# Shaping a minibinder for Transport and Golgi organization protein 2

The binder covers a patch of loops and neighboring strands on Transport and Golgi organization protein 2 from Actinocatenispora, where nonpolar side chains lie among arginines, an aspartate and a histidine.

Target sequence: MCTVLASLRPDADWPVLVLAVRDEMLGRPWQPPARHWPDRPRLLGGLDEQAGGTWLAVDPAAGRIACVLNASGRPADPVGRTSRGGLPLAAAAGEAAPAELTGYDPCHLLVIDGGVLCVTTWDGYEPHRYRLTAGDHLFVNQGRWLGPADRRSPRAAHFGPRFAAAERPEPAPGKPVADAWAPWLALLDGPDVPAPSDPRALLARSVQDDGTVWGTSSVTLLGLSATGELRYDFRPGAEAAAGWSPIETG

Starting minibinder: MVEKLVKEAREEGLGFDPYEQGLLVKSKLAEELDKIKEKYPDDPEIVERVKEIFDEILKEAKEELKQ

Predicted starting complex, target first:
Amino acid sequence: MCTVLASLRPDADWPVLVLAVRDEMLGRPWQPPARHWPDRPRLLGGLDEQAGGTWLAVDPAAGRIACVLNASGRPADPVGRTSRGGLPLAAAAGEAAPAELTGYDPCHLLVIDGGVLCVTTWDGYEPHRYRLTAGDHLFVNQGRWLGPADRRSPRAAHFGPRFAAAERPEPAPGKPVADAWAPWLALLDGPDVPAPSDPRALLARSVQDDGTVWGTSSVTLLGLSATGELRYDFRPGAEAAAGWSPIETG
Amino acid sequence: MVEKLVKEAREEGLGFDPYEQGLLVKSKLAEELDKIKEKYPDDPEIVERVKEIFDEILKEAKEELKQ
């Protein structure tokens, strides 16, 4: 996963809203969100068929969301390397983050539980852990966007101010996706968004030297209501024409 | 230079922890390195030496921010 916006507003009808963009090699096999893990039958998430884990999982009954982003840093030793895709599964199930991260490639683990976002950033050297209780927080591979002075990511520098200025969605049950998420869809799919090859692009596409394509494989929109309702909307690929599918939560 | 960078990171990063303030210093140094690359497009040795200096400045700034 390459980009996550988490919007926390404890007093709203929808205290938690999430936009998540997964970039990956487009040839990497995956399945759309479903209950793919029999040993954790409540979890919903996309299946990474190559590694068997996920990039994002939810437990609708617990109101818990977990996801993992790629991060910069020192890669794990190939001997003993562990897929990061198990981290969001364990976290969504309510398990504590591992004390030892040495076998994982660099990542950001984001866990929303009880309306609080707990972050673990692993750069291959040391973990950095913190909690966020309110506000809009944009995460990219470089980490949490730290505001206008943070120029590490062209994507975050472009979209951070724009998400902060946008009206906050109200994804009430029964609203079509176009109405439920309108302010965020304007930033995702609007006419002035950076081209897919631009370093600022939220919906990315890059042709590699060997002709394979890296790019946005899916987009996810999540809402947790103050009454415990979860809304989960999923779009395969980068293009608005692919359409949104509601994911049954339960 | 370190003192100025640390002061700016604390001011601009009010509410962020010292680790995150260090990321703001890194961001500023990366922007300055980009300006050096633009000024000296045909001299990779100057760019590499400036990068080495900036890496040392970043180490010192991170240490001072922990205070």
């Amino acid at each position: 996963m390459c980009t996550v916006l988490a919007s926390l507003r404890p007093d709203a009808d929808w205290p938690v809203l999430v936009l998540a963009v997964r970039d990956e090699m487009l040839g990497r096999p995956w399945q759309p969100p479903a209950r793919h893990w029999p040993d954790r039958p409540r979890l919903l998430g996309g299946l990474d068929e190559q590694a068997g884990g996920t990039w994002l999982a939810v437990d609708p009954a617990a109101g818990r969301i977990a996801c993992v982003l790629n991060a910069s840093g020192r890669p794990a030793d190939p001997v003993g390397r562990t897929s990061r895709g198990g981290l969001p599964l364990a976290a969504a199930a309510g398990e504590a983050a591992p004390a030892e991260l040495t076998g994982y490639d660099p990542c950001h683990l984001l866990v929303i539980d009880g309306g609080v976002l707990c972050v673990t950033t692993w750069d291959g050297y040391e973990p950095h852990r913190y909690r966020l209780t309110a506000g809009d927080h944009l995460f990219v591979n470089q980490g949490r966007w730290l505001g206008p002075a943070d120029r590490r990511s062209p994507r975050a520098a472009h979209f951070g101010p724009r998400f902060a200025a946008a009206e906050r969605p109200e994804p009430a049950p029964g609203k079509p996706v176009a109405d439920a998420w309108a302010p965020w869809l304007a930033l995702l799919d609007g006419p002035d968004v950076p081209a897919p090859s631009d370093p600022r692009a939220l919906l990315a596409r890059s042709v590699q030297d060997d002709g394979t394509v890296w790019g946005t494989s899916s987009v996810t929109l999540l809402g947790l209501s103050a009454t415990g309702e979860l809304r989960y909307d999923f779009r395969p690929g980068a293009e608005a024409a692919a359409g949104w599918s509601p994911i049954e939560t339960g | 230079m370190v003192e100025k960078l640390v002061k700016e990171a604390r001011e601009e990063g009010l509410g962020f922890d010292p680790y995150e303030q260090g990321l703001l210093v890194k961001s500023k140094l990366a922007e300055e390195l980009d300006k050096i690359k633009e000024k000296y497009p045909d001299d990779p040795e100057i760019v590499e030496r400036v990068k080495e200096i900036f890496d040392e400045i970043l180490k010192e700034a991170k240490e001072e921010l922990k205070q």

The binder has 67 residues, so every higher number belongs to the target. All structures and binding changes here come from computer prediction, with no laboratory measurement. Each candidate makes one swap in the parent sequence, the best binder up to that point.

## S to E at position 27

S27, in helix 2, hydrogen-bonds to the backbone of target R151. What happens with glutamate here?

Result: Predicted binding is weaker. The binder cannot be placed reliably, perhaps because glutamate is too long to reproduce serine's hydrogen bond.

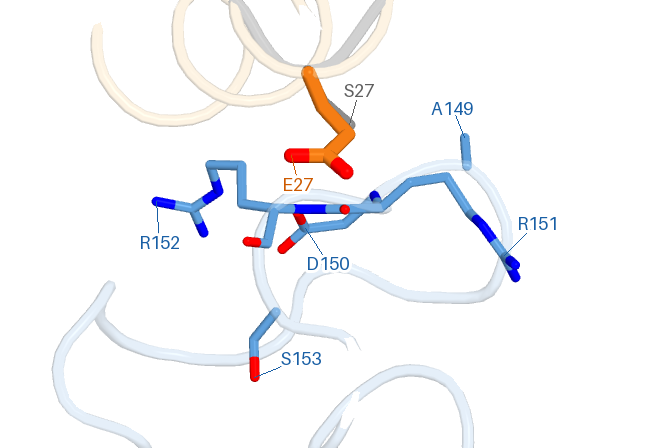
S (gray) to E (orange) at position 27, overlaid on the parent's pose, with target residues A149 through S153 in blue. Throughout, dashed lines are the polar contacts of just the one model drawn; the description keeps to bonds found in a majority of the models.

## E to Y at position 31

E31, in helix 2, rests against target R151. How does an aromatic ring compare?

Result: The swap is predicted to be tolerated, without gain, and is not kept. Tyrosine only grazes R151, suggesting that the original contact contributes little in this parent.

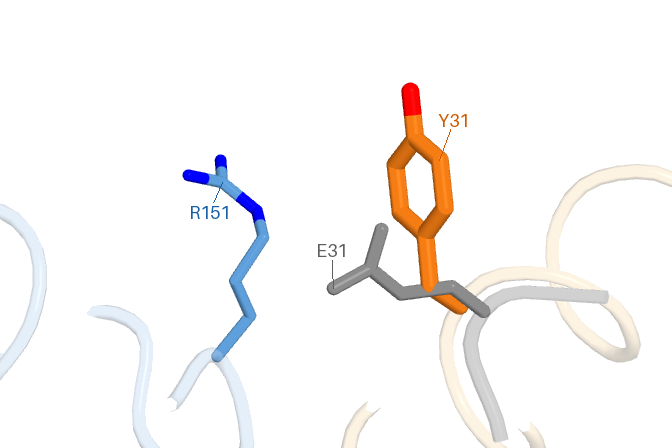
E to Y at position 31, beside target R151.

## E to S at position 20

E20, in helix 2, forms a salt bridge with target R144 and touches H128 and L146. What does serine do here?

Result: The modelled interface deteriorates sharply, leaving no dependable pose. Short, neutral serine probably supplies neither the charge pairing nor the packing.

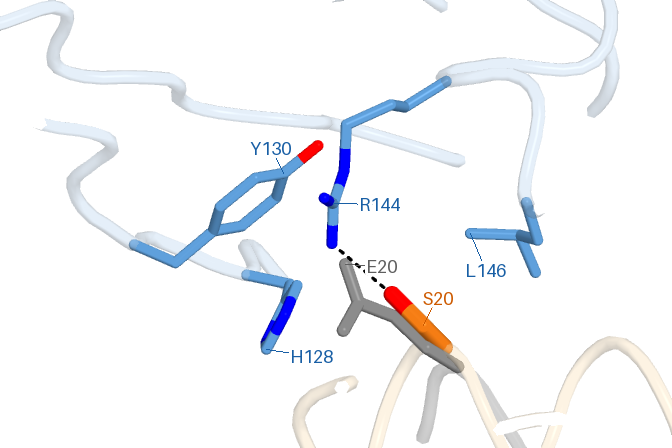
E to S at position 20, with target H128, Y130, R144 and L146.

## L to P at position 23

L23, in helix 2, lies against target L146 and R152. How does proline fare?

Result: The calculation strongly disfavors it, and the binder's placement becomes uncertain. Proline lacks a backbone amide hydrogen and likely distorts the helix while removing leucine's packing.

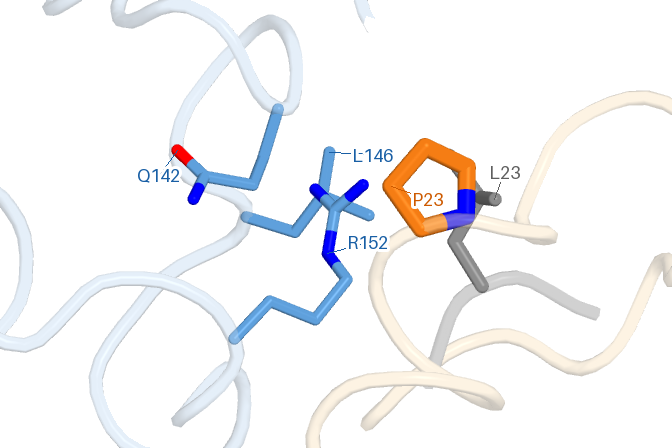
L to P at position 23, overlaid on the parent's pose, with target Q142, L146 and R152.

## E to R at position 12

E12, in helix 1, touches target A149. What follows from reversing its charge?

Result: Predicted binding is much weaker. No reliable arrangement emerges, possibly because the arginine-rich patch repels another positive charge.

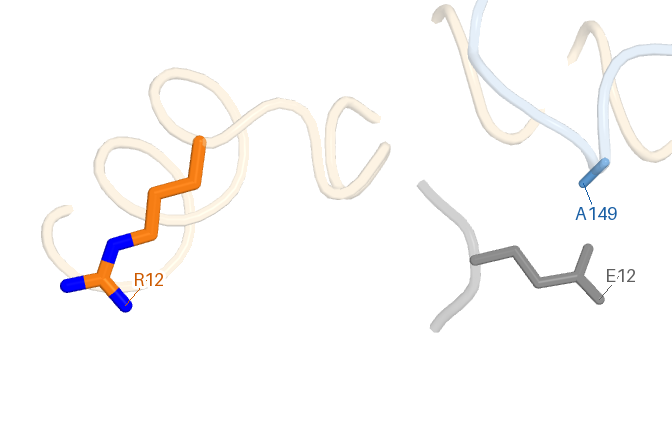
E to R at position 12, overlaid on the parent's pose, beside target A149.

## L to G at position 24

L24, in helix 2, sits against target L146, A149 and D150. What if its side chain is removed?

Result: The swap is predicted to be very damaging, with no settled pose. Glycine probably leaves a gap and loosens the helix.

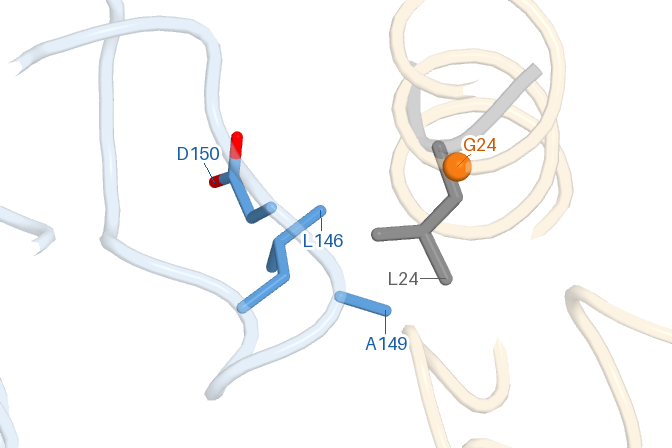
L to G at position 24, overlaid on the parent's pose, with target L146, A149 and D150.

## A to N at position 30

A30, in helix 2, has no consistent contact with the target. What does a polar amide change?

Result: The modelled interaction gets much stronger, and this candidate becomes the parent sequence. N30 only brushes target R152, but binder E31, one helical turn away, gains a salt bridge with R151. The benefit may therefore be indirect.

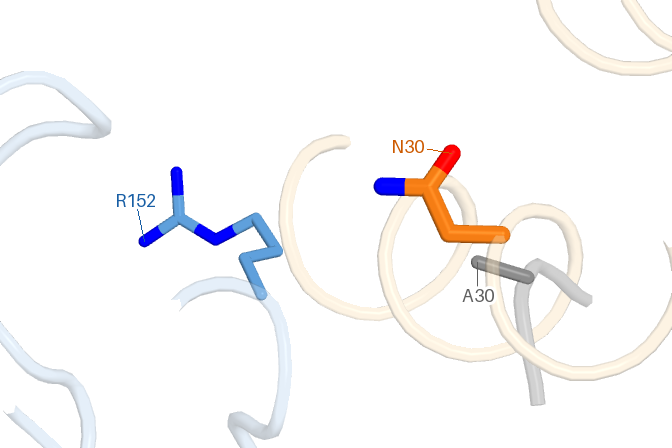
A to N at position 30, beside target R152.

## L to H at position 24

L24 presents a nonpolar surface to target L146, A149 and D150. How does histidine compare?

Result: Predicted binding weakens greatly, and the pose is unreliable. A flat, polar ring may fit poorly where branched leucine sits.

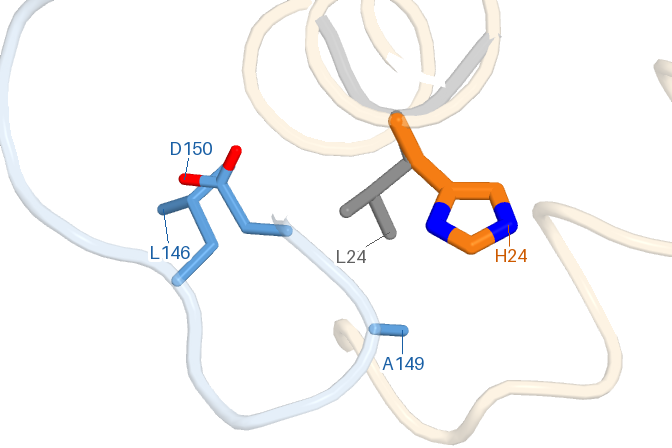
L to H at position 24, overlaid on the parent's pose, with target L146, A149 and D150.

## L to F at position 24

Phenylalanine is hydrophobic like L24, but larger. What happens when it takes leucine's place against target L146, A149 and D150?

Result: It is heavily disfavored by the calculation, which finds no convincing placement. Together with glycine and histidine, this suggests that size and shape matter here, beyond hydrophobicity.

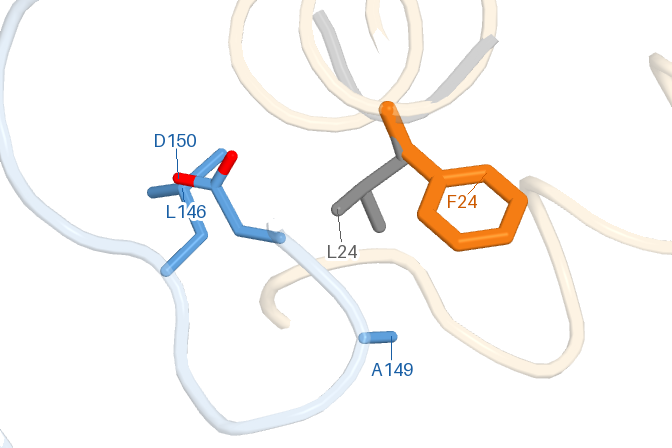
L to F at position 24, overlaid on the parent's pose, with target L146, A149 and D150.

## D to H at position 17

D17, in the loop before helix 2, hydrogen-bonds to target H128. What is the effect of histidine?

Result: The modelled interaction gets far weaker, with no trustworthy pose. Histidine can form hydrogen bonds, but may lack the geometry or negative charge this pairing needs.

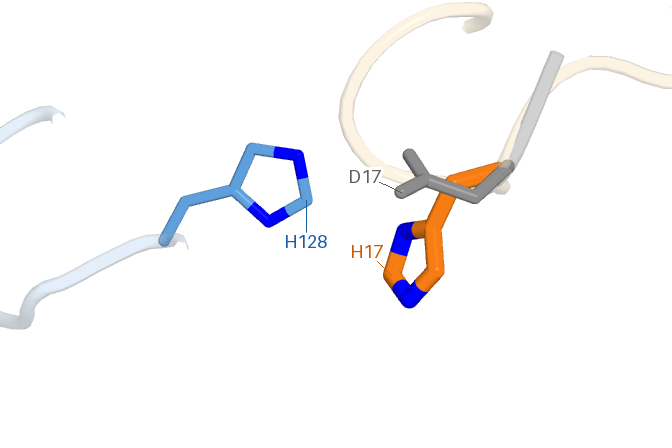
D to H at position 17, beside target H128.

## L to E at position 23

L23 touches both nonpolar L146 and positive R152 on the target. How does an acid fare between them?

Result: The modelled interface deteriorates severely, and the binding arrangement is unresolved. Burying a charge beside L146 probably costs more than attraction to R152 returns.

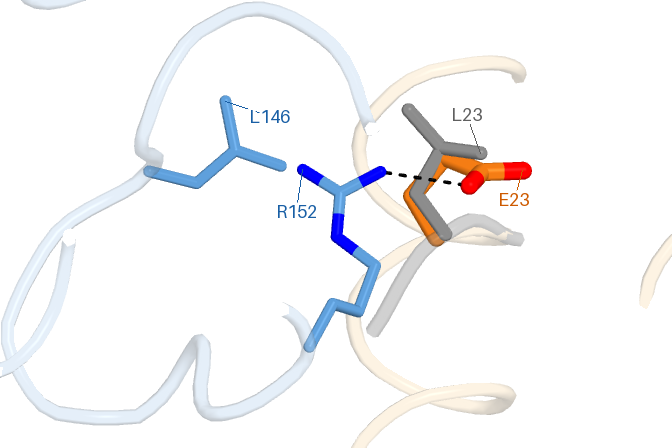
L to E at position 23, with target L146 and R152.

## F to L at position 16

In the current parent sequence, loop residue F16 leans on target L146. What does a smaller hydrophobic residue do?

Result: Predicted binding is stronger, and L16 joins N30 in the parent sequence. Leucine also touches L146. It may fit more comfortably, though the contacts alone do not explain the gain.

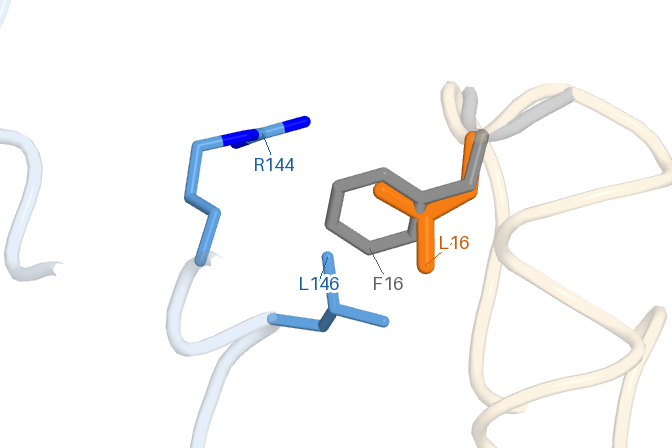
F to L at position 16, with target R144 and L146.

## K to L at position 26

K26, in helix 2, makes no persistent target contact. What if leucine replaces it?

Result: The swap is predicted to be highly damaging, and the binder's position becomes uncertain. Contacts offer no explanation, though lysine might support the binder's own structure.

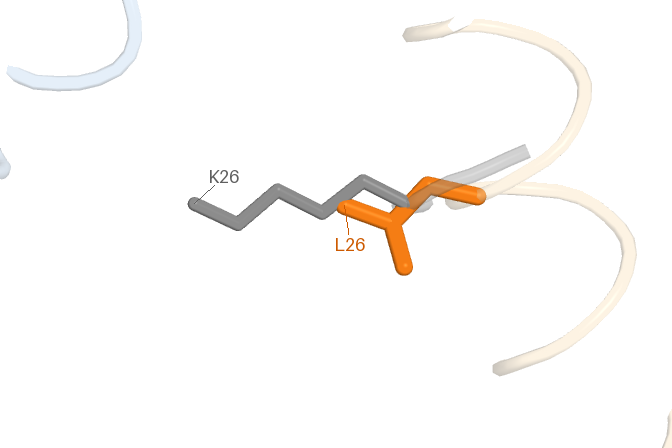
K to L at position 26, with no target residue close enough to show.

## E to D at position 12

E12 meets target A149 from helix 1. What comes of shortening it while keeping its charge?

Result: Predicted binding is about the same, and E12 stays. Aspartate still touches A149. Set beside the arginine swap, this suggests that charge matters more than exact length.

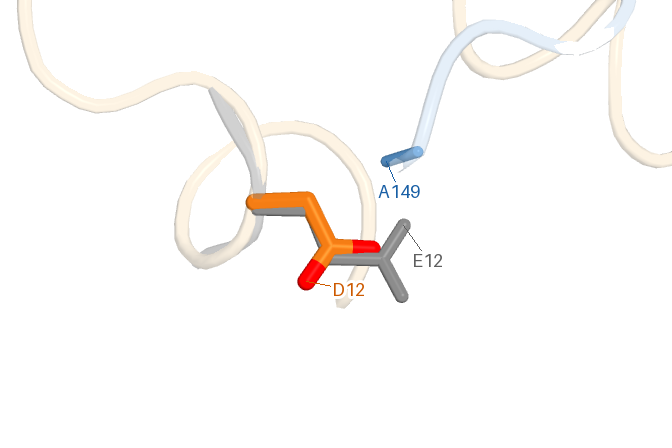
E to D at position 12, beside target A149.

## L to V at position 23

L23 spans target L146 and R152. How does the shorter valine compare?

Result: The calculation strongly disfavors it. Valine keeps both contacts, but binder E20 loses H128, L24 loses A149, and S27 loses its hydrogen bond to R151. The shorter side chain may shift how the whole helix sits.

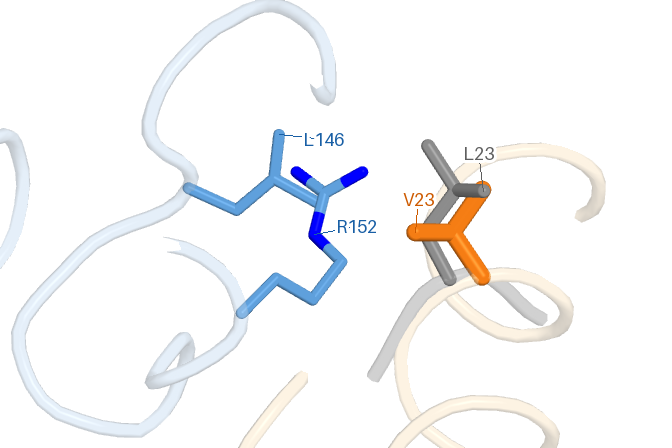
L to V at position 23, with target L146 and R152.

## L to E at position 14

L14, in the loop after helix 1, has no regular target contact. What does a negative charge do here?

Result: The modelled interaction gets much weaker. Glutamate makes no regular contact either, so the cause is unclear. Leucine may help anchor the loop carrying L16 and D17.

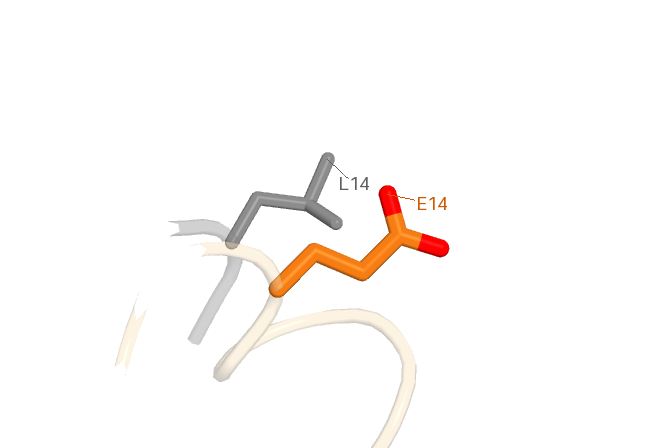
L to E at position 14, with no target residue close enough to show.

## I to L at position 46

I46, in helix 3, does not consistently touch the target. How does its isomer fare?

Result: The modelled interaction is essentially unchanged, and I46 stays. Leucine also remains off the interface and presumably fills a similar structural role.

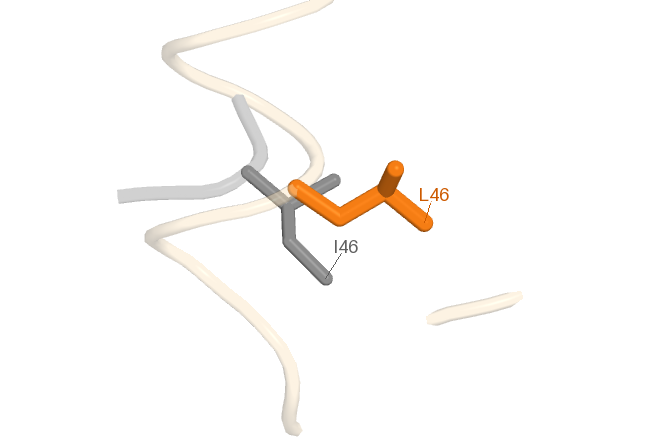
I to L at position 46, with no target residue close enough to show.

## S to H at position 27

S27 now touches target R152 as well as hydrogen-bonding to the R151 backbone. What happens with histidine?

Result: Predicted binding is far weaker. Histidine lies against R151 and R152 without the hydrogen bond, while binder E20 loses H128, L23 loses L146, and L24 loses A149. Its bulk probably pushes helix 2 out of position.

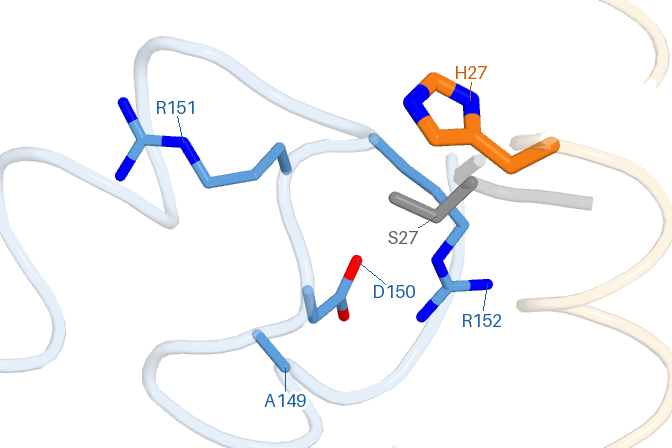
S to H at position 27, with target A149, D150, R151 and R152.

## What this target wants from a binder

The best design carries A to N at position 30 and F to L at position 16. Its predicted binding is much stronger than the starting design's, and its interface is modelled with confidence.

Final sequence: MVEKLVKEAREEGLGLDPYEQGLLVKSKLNEELDKIKEKYPDDPEIVERVKEIFDEILKEAKEELKQ

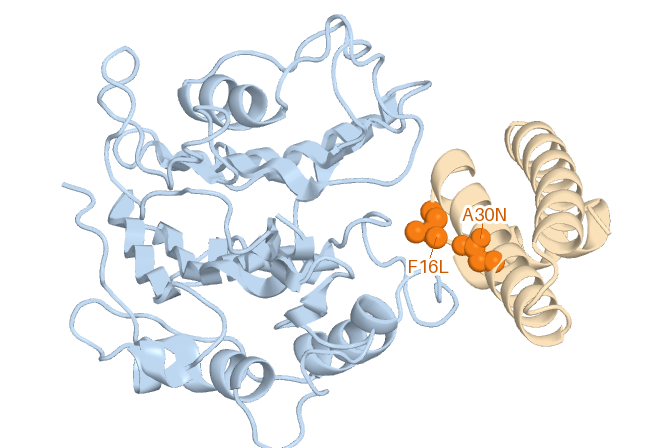
The final complex, with the target pale blue, the binder pale orange and the changed side chains as orange spheres.

The predictions favor an interface carried by helix 2 and the preceding loop. Leucines at binder positions 16, 23 and 24 gather around target L146. Acidic residues flank them: D17 hydrogen-bonds to H128, E20 pairs with R144, and E31 pairs with R151. Small, polar serine suits position 27, next to the target backbone. Asparagine is favored at position 30, perhaps indirectly, and either acid serves at position 12.

The calculations argue against arginine at position 12, removing the acids at 17 or 20, and enlarging 27. They also disfavor proline, an acid or a shorter side chain at 23, and glycine or rings at 24. Even L14 and K26, which lack steady target contacts, appear worth preserving, since the swap tried at each is predicted to be very damaging.